Side-chain requirements of a nanobody designed against ribosome hibernation promoting factor

A surface crowded with charges is difficult to bind, because each charged group that a binder covers gives up water and needs a suitable partner in exchange. The site considered here, on the ribosome hibernation promoting factor from Planctomycetota, posed this problem on a largely helical face, where acidic and basic side chains lay among a few aromatic and aliphatic ones. All structures and outcomes below were predicted by computation, and none was measured experimentally.

Target sequence: MQVTVKGRHIGVNEELKRYCTEKASRLPRLYDRIRSVEVILDGREGLHTAEMLVHSDGSQPFVASEEHADAFAAVDLLMDKIEQQLRRHKERHRNRKHPPMDSGSGTAP

Starting nanobody sequence: EVQLVESGGGLVQPGGSLTLSCAASGSDISTYNMAWYRQAPGKKRELVAGIASDGIPYYMDSVKGRFTISRDNAKNSVYLQMNSLRAEDTAVYYCAARESGTTPDMYWGQGTLVTVSS

Structure prediction before any mutation:
Amino acid sequence: MQVTVKGRHIGVNEELKRYCTEKASRLPRLYDRIRSVEVILDGREGLHTAEMLVHSDGSQPFVASEEHADAFAAVDLLMDKIEQQLRRHKERHRNRKHPPMDSGSGTAP
Amino acid sequence: EVQLVESGGGLVQPGGSLTLSCAASGSDISTYNMAWYRQAPGKKRELVAGIASDGIPYYMDSVKGRFTISRDNAKNSVYLQMNSLRAEDTAVYYCAARESGTTPDMYWGQGTLVTVSS
């Protein structure tokens, strides 16, 4: 699995790159079909934005973005969102095999 | 809700060491991402080091190799070991917390003053 960390309008320091790579390296534990992860960081005085694209076999990428005054906190929030999407994707795969019995949990698509 | 109290700040000579402590109460910090920030007079608050709820630490370039962050979830506490202190490390140091999987809200302590006299 390949992890790429890019800066838009800012340089990416080595520690933020290492942190992104370590956090992303945990994603295959949730979904083992991940091929690559791209993290895009941008920022200006007082605010950082982070976007993550998780590419896998046979599906659209999982995408999330977050912003925070601290770039590391933005990455943490981003990971929380991506992990939610991966968990939902796993549940949809279980639905093919063992559909959920909770018909009352219908929310808009 | 978590409350954070820092301690261990003081006056130290260049090249000296200090250990900062952050005691948390109100919540178990095991699900919190913890960090130390600092603010020097006339400057904006800046990140120093952090440690995720899963134990992964990170350090700003200016402190990497000199500072070590650690957490002790059993004592509900976070520590910052500061070695090889320099005049530019003089600041009020703040402990901060953000709960995993929730909104971006940060909890802050009141701060502890570190002065490196050179």

Residues were numbered sequentially along each chain, without an antibody numbering scheme. In the starting model, the binder's CDR2 loop lay along the target helix bearing Glu15, Arg18, Tyr19, Glu22, Lys23 and Arg26. Its framework met target Glu15, Asp70 and Phe72, and CDR3 reached target His68, Leu77 and Asp80. In each round, mutations were made in the running best, initially the starting nanobody, and the variant was compared with it.

Round 1. Glutamine in place of binder Met106 had a negative predicted effect. The methionine, in CDR3, had rested against target His68, and the variant could not be placed on the target with confidence. Glutamine is similar in length but more polar, so it may have been a poorer partner for the histidine ring. The starting design was kept.

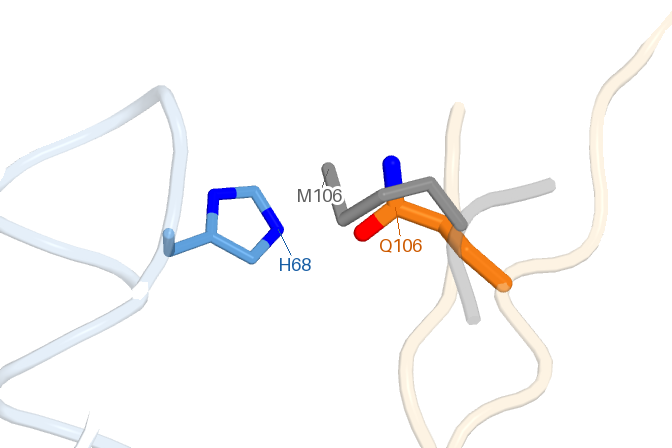
Glutamine in place of Met106 near target His68, with the old side chain in gray, the new one in orange and the target in blue. Only one of the repeated predictions is pictured each time, with dashes for its possible hydrogen bonds; the text counts only contacts that most of the models share.

Round 2. With threonine in place of Asp28 and glutamine again in place of Met106, the predicted effect was strongly negative. Binder Asp28, in CDR1, had made no lasting contact with the target, and no reliable binding geometry emerged for the variant. The larger loss than in round 1 suggested an added cost from the threonine, which the contacts did not explain.

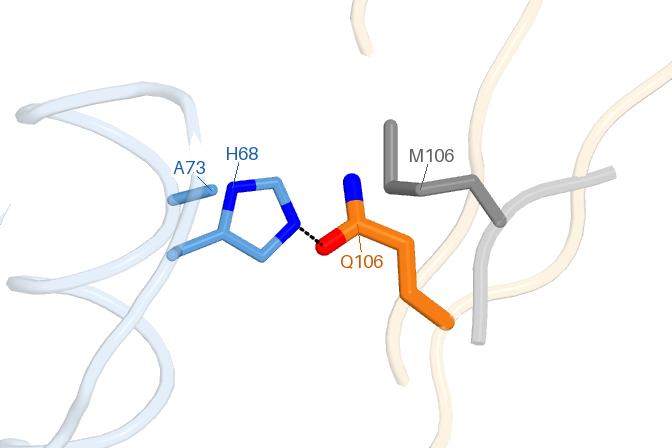
Glutamine in place of Met106, shown with target His68 and Ala73.

Round 3. Tryptophan in place of Ile56 gave a large negative predicted effect. This CDR2 isoleucine had fitted against target Tyr19 and Glu22. The much bigger indole may have lacked room beside the helix, although the variant's placement was too uncertain to show a clash.

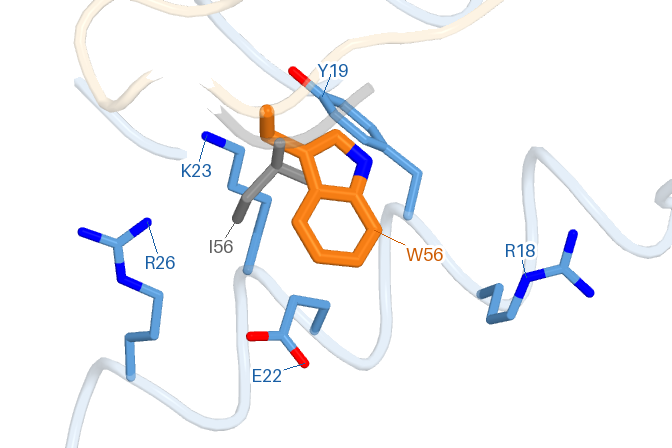
Tryptophan in place of Ile56, with target Arg18, Tyr19, Glu22, Lys23 and Arg26.

Round 4. Arginine in place of Ile56 was combined with leucine in place of Pro104, and the predicted effect was sharply negative. Binder Pro104, in CDR3, had touched target Leu77 and formed a backbone hydrogen bond to His68. Arginine may have been repelled by target Lys23 and Arg26, and losing proline may have loosened the loop. The modelled complex was unreliable, and the two mutations could not be judged separately.

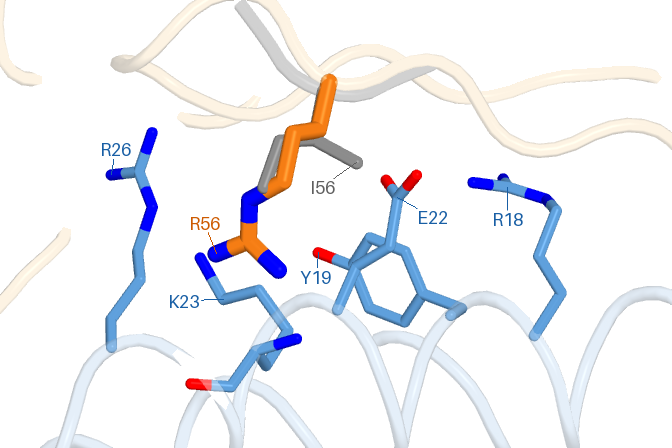
Arginine in place of Ile56, overlaid on the earlier pose near target Tyr19, Glu22, Lys23 and Arg26.

Round 5. Histidine in place of Tyr59 together with tyrosine in place of Gly101 had a strongly positive predicted effect. Binder position 59, in CDR2, kept its hydrogen bond to target Glu15, which ran through the backbone. In CDR3, Tyr101 retained the glycine's backbone hydrogen bond to target Asp80, while also lying against Asp80, Glu83 and Gln84 and hydrogen bonding to Glu83. A ring covering helical surface that glycine could not reach was a plausible source of the gain, but neither mutation was tested alone. Both were carried forward.

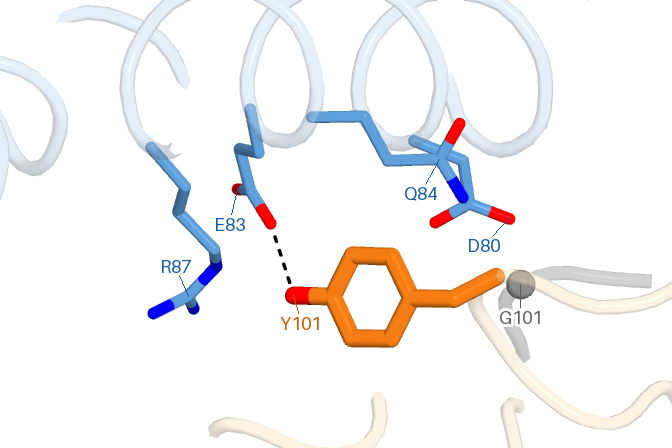
Tyrosine in place of Gly101, with target Asp80, Glu83, Gln84 and Arg87.

Round 6. For phenylalanine in place of Tyr58, the predicted effect was negative and large. The CDR2 tyrosine had nestled among target Glu15, Tyr19 and Phe72, and removing only its hydroxyl left the complex poorly defined. That group may have suited the polar rim of this aromatic patch, but no specific hydrogen bond was identified to account for the loss.

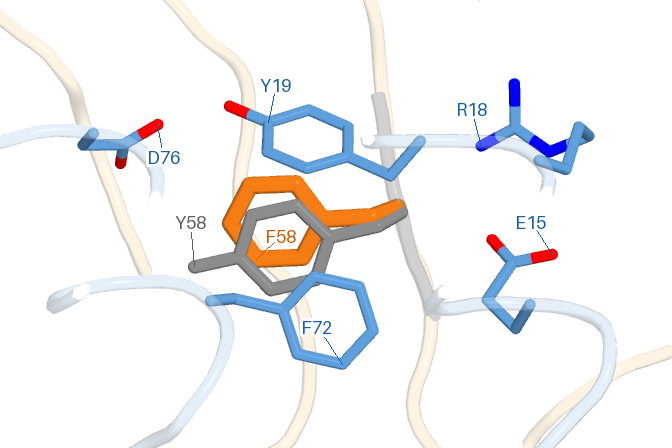
Phenylalanine in place of Tyr58, superposed on the earlier pose with target Glu15, Tyr19, Phe72 and Asp76.

Round 7. A strongly negative predicted effect followed from glutamine in place of Ile56 with glycine in place of Tyr101. In the running best, binder Ile56 had touched target Tyr19, Glu22, Lys23 and Arg26. The variant, which had no dependable placement, made this position polar and also removed the ring that had met target Asp80, Glu83 and Gln84. Either change, or both, could have been responsible.

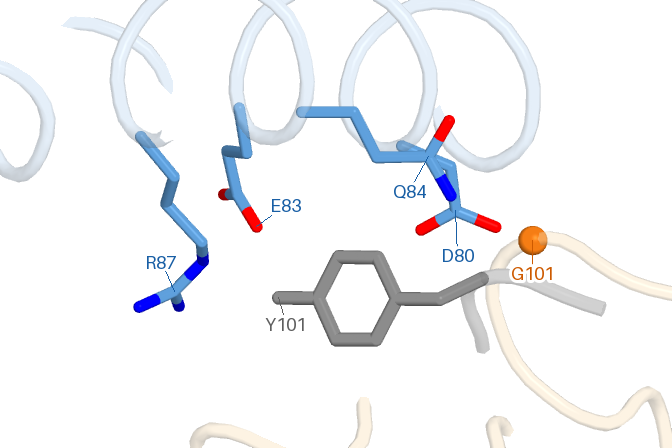
Glycine in place of Tyr101, laid onto the earlier pose beside target Asp80, Glu83, Gln84 and Arg87.

Round 8. Glutamine in place of Met106 was tried on the round 5 design, and its predicted effect was positive. Here neither methionine nor glutamine engaged the target consistently, but binder Arg98 gained a salt bridge to target Asp76. In contrast to round 1, there was no contact with target His68 to lose, so a polar side chain may have been free to favor a better arrangement of CDR3. This variant became the running best.

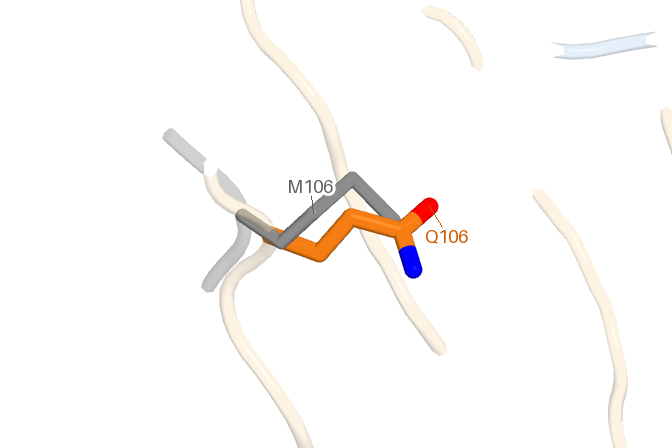
Glutamine in place of Met106, with no target residue near enough to be drawn.

Round 9. Threonine in place of Tyr58 was strongly negative in its predicted effect. The tyrosine's contacts with target Glu15, Tyr19 and Phe72 gave way to an uncertain binding geometry. Threonine has a hydroxyl too, but it was probably too short to span these residues.

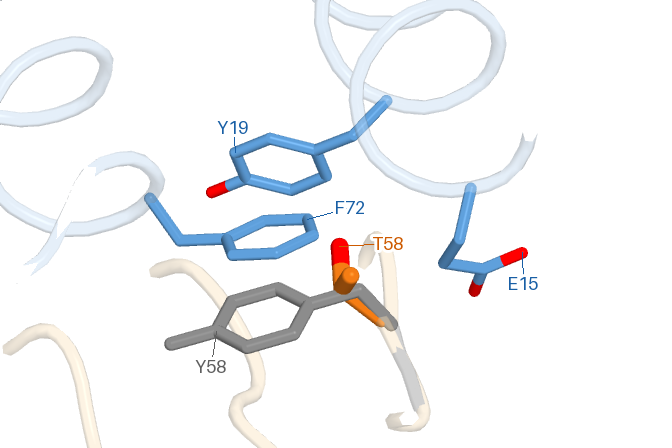
Threonine in place of Tyr58, overlaid on the earlier pose with target Glu15, Tyr19 and Phe72.

Round 10. Pairing asparagine in place of Tyr58 with serine in place of Thr103 produced a large negative predicted effect. Binder Thr103, in CDR3, had held no regular contact, and the variant yielded no trustworthy complex. Loss of the ring beside target Tyr19 and Phe72 was the likelier cause, given round 9, though a contribution from the serine could not be excluded.

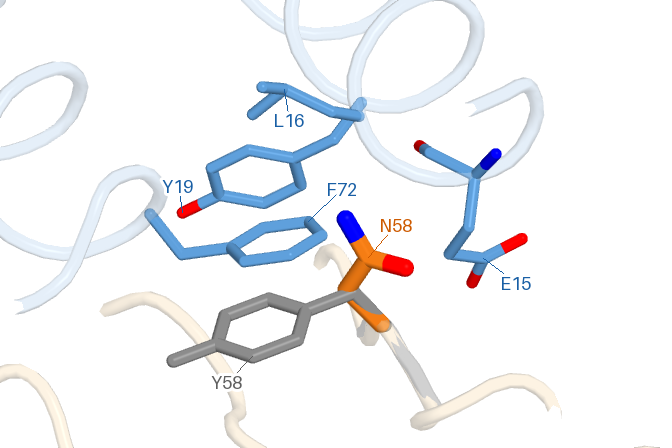
Asparagine in place of Tyr58, set on the earlier pose among target Glu15, Leu16, Tyr19 and Phe72.

Round 11. The predicted effect of aspartate in place of Pro104 was strongly negative. The proline had lain against target Leu77, whereas the aspartate's contacts could not be established. A carboxylate is a poor neighbor for leucine, especially on an acidic stretch of helix. As in round 4, the loop may also have missed the rigidity of proline.

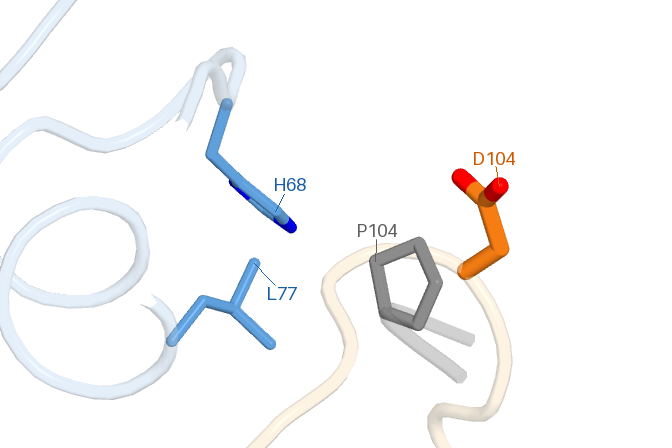
Aspartate in place of Pro104, superposed on the earlier pose near target His68 and Leu77.

Round 12. Arginine in place of Glu99 had a positive predicted effect. This CDR3 glutamate had lacked a stable partner, and the arginine only grazed target Leu77 and Asp80, but the surrounding contacts shifted. Binder Asn33 gained a hydrogen bond to target Asp80, binder Ser100 gained one to the backbone of target Leu77, and binder Arg98 settled against target Asp76. Meanwhile, binder Tyr101 lost its hydrogen bonds to target Asp80 and Glu83 and its packing against Asp80. Reversing a negative charge near this acidic helix probably let the loop sit more favorably. The mutation was carried forward.

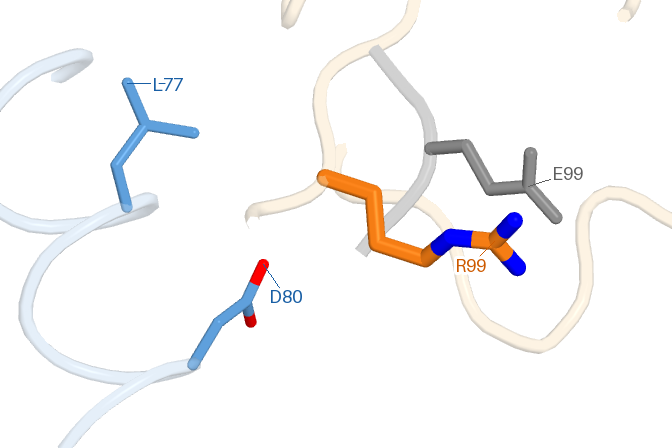
Arginine in place of Glu99, with target Leu77 and Asp80.

Round 13. When phenylalanine in place of Tyr58 was repeated on the new running best, the predicted effect was again strongly negative. The tyrosine had still contacted target Glu15, Tyr19 and Phe72, and the variant's position was once more in doubt. The intervening CDR3 mutations had apparently not made the hydroxyl dispensable.

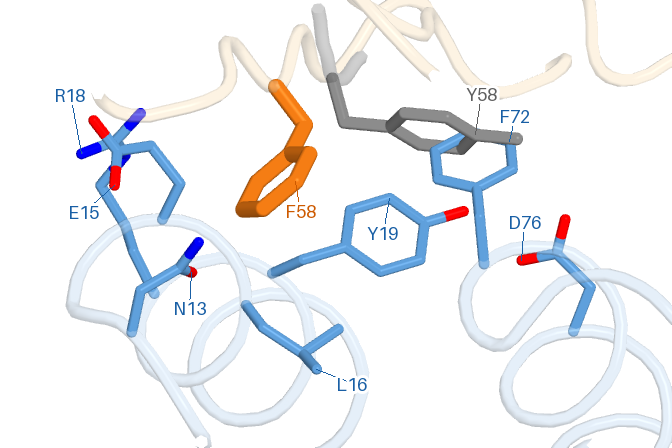
Phenylalanine in place of Tyr58, with target residues including Glu15, Tyr19, Phe72 and Asp76.

Round 14. Valine in place of Arg98 brought a large negative predicted effect. The CDR3 arginine had leaned on target Ala73 and Asp76 and formed a salt bridge with the latter. Valine has neither the charge nor the reach for that pairing, which may explain why no convincing complex was obtained.

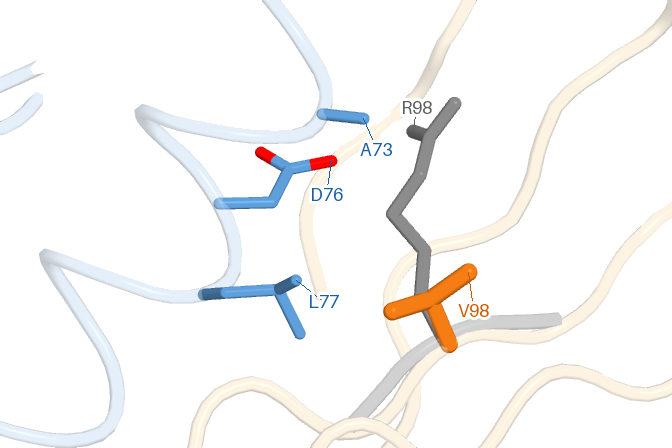
Valine in place of Arg98, laid onto the earlier pose with target Ala73, Asp76 and Leu77.

Round 15. With lysine in place of Arg98, the predicted effect was strongly negative. Despite keeping the charge, lysine maintained none of the arginine's contacts with target Ala73 and Asp76. The hydrogen bonds from binder Asn33 and Ser100 to target Asp80 also disappeared, as did that from Ser100 to the backbone of target Leu77. Arginine's length and broad guanidinium group thus seemed to hold neighboring contacts in position.

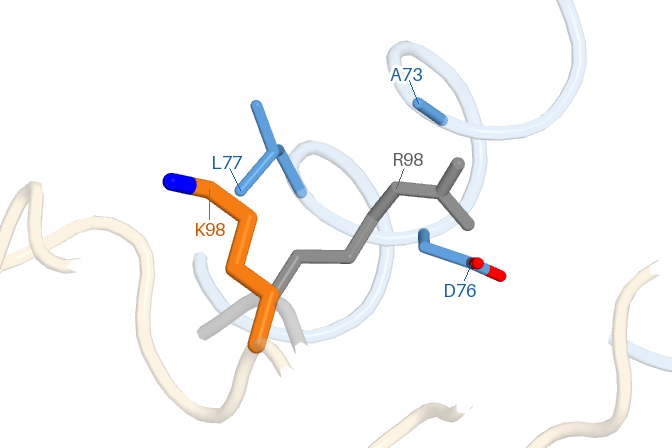
Lysine in place of Arg98, with target Ala73, Asp76 and Leu77.

Round 16. Valine in place of Ile56 was essentially neutral in its predicted effect. Although one carbon smaller, it met the same target residues, Tyr19, Glu22, Lys23 and Arg26. A compact, branched hydrocarbon appeared sufficient to fit against the aromatic ring and the aliphatic stems of the charged side chains. The running best kept isoleucine.

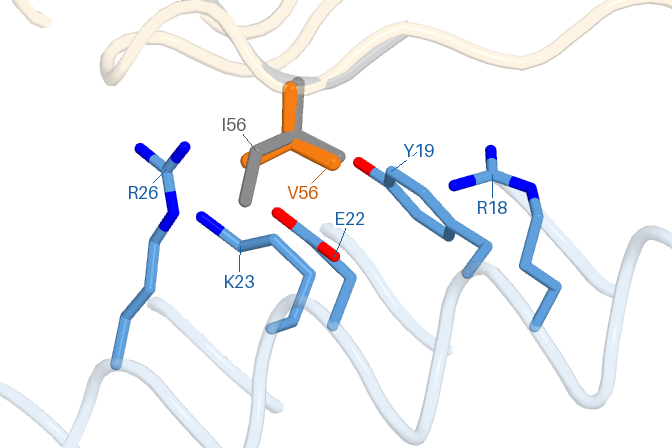
Valine in place of Ile56, with target Arg18, Tyr19, Glu22, Lys23 and Arg26.

Round 17. For aspartate in place of Tyr58, a large negative effect was predicted. The mutation removed the ring that had met target Tyr19 and Phe72, and it would have put a negative charge near target Glu15. Both were plausible costs, although the variant could not be positioned reliably.

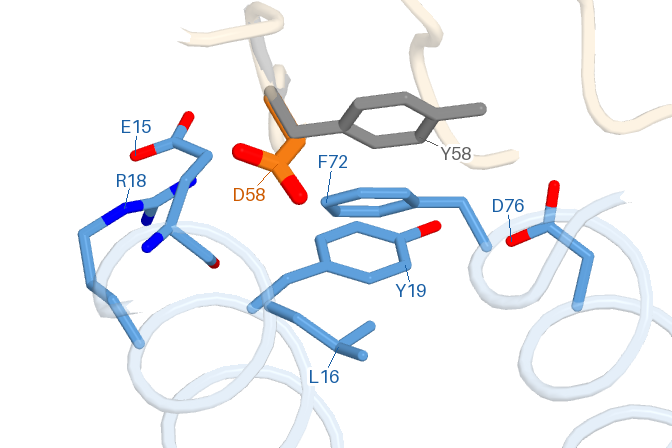
Aspartate in place of Tyr58, overlaid on the earlier pose near target Glu15, Arg18, Tyr19 and Phe72.

Round 18. Leucine in place of Tyr58 had a strongly negative predicted effect. Leucine preserved the contacts with target Glu15, Tyr19 and Phe72 and also reached Leu16, but the wider interface rearranged. Binder Asn33 and Ala35 came against target Phe72, and Asn33 switched its hydrogen bond from target Asp80 to Asp76. Binder Ala52 lost touch with target Lys23, and binder His59 lost its backbone hydrogen bond to target Glu15. Hydrophobic contact alone seemed unable to seat the nanobody as tyrosine had, and the mutation was not kept.

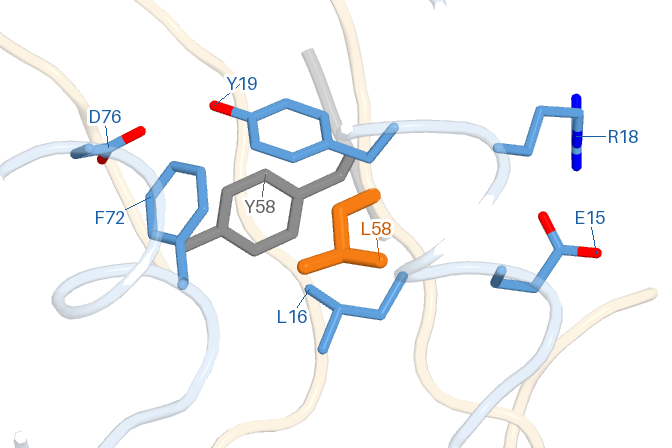
Leucine in place of Tyr58, with target residues including Glu15, Leu16, Tyr19 and Phe72.

The best design overall was that of round 12, whose predicted binding was far better than that of the starting nanobody. It carried histidine in place of Tyr59, arginine in place of Glu99, tyrosine in place of Gly101 and glutamine in place of Met106, and its interface was modelled with confidence.

Final nanobody sequence: EVQLVESGGGLVQPGGSLTLSCAASGSDISTYNMAWYRQAPGKKRELVAGIASDGIPYHMDSVKGRFTISRDNAKNSVYLQMNSLRAEDTAVYYCAARRSYTTPDQYWGQGTLVTVSS

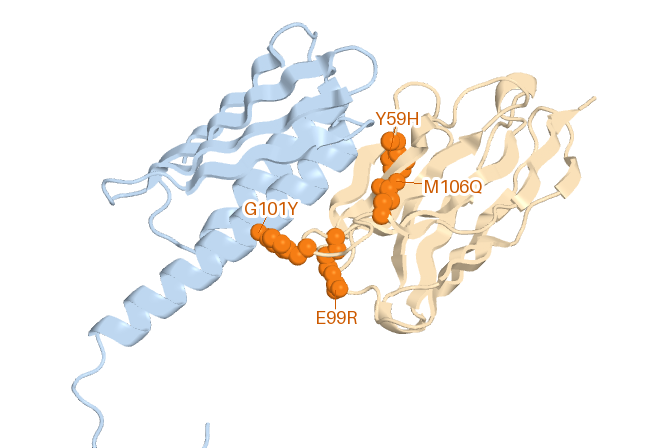
The whole final complex, with the target in pale blue, the binder in pale orange and the side chains that differ from the start as orange spheres.

In CDR2, the predictions favored tyrosine at binder position 58, against target Glu15, Tyr19 and Phe72, and a compact hydrophobic residue, isoleucine or valine, at position 56. Several positions that were never varied supported these in the model. Binder Leu47 and Met60 covered target Phe72, binder Tyr37 hydrogen bonded to target Asp70, binder Asp54 paired with target Lys23 and Arg26, and binder Lys64 paired with target Glu15.

In CDR3, facing the acidic helix, the predictions favored arginine at position 98 for its salt bridge to target Asp76, and arginine over glutamate at 99, with binder Ser100 and the CDR1 residue Asn33 hydrogen bonding to target Asp80. Tyrosine at 101, which finally lay against target Lys81 and Gln84, was favored jointly with histidine at 59. Proline was best retained at 104, although it was not among the final contacts, and glutamine at 106 was favored only in a design where methionine no longer touched target His68. The predictions argued against any tested replacement of binder Tyr58 or Arg98, even by phenylalanine or lysine respectively, against a bulky ring at 56 and aspartate at 104, and, on the weaker evidence of paired mutations, against polar or charged side chains at 56.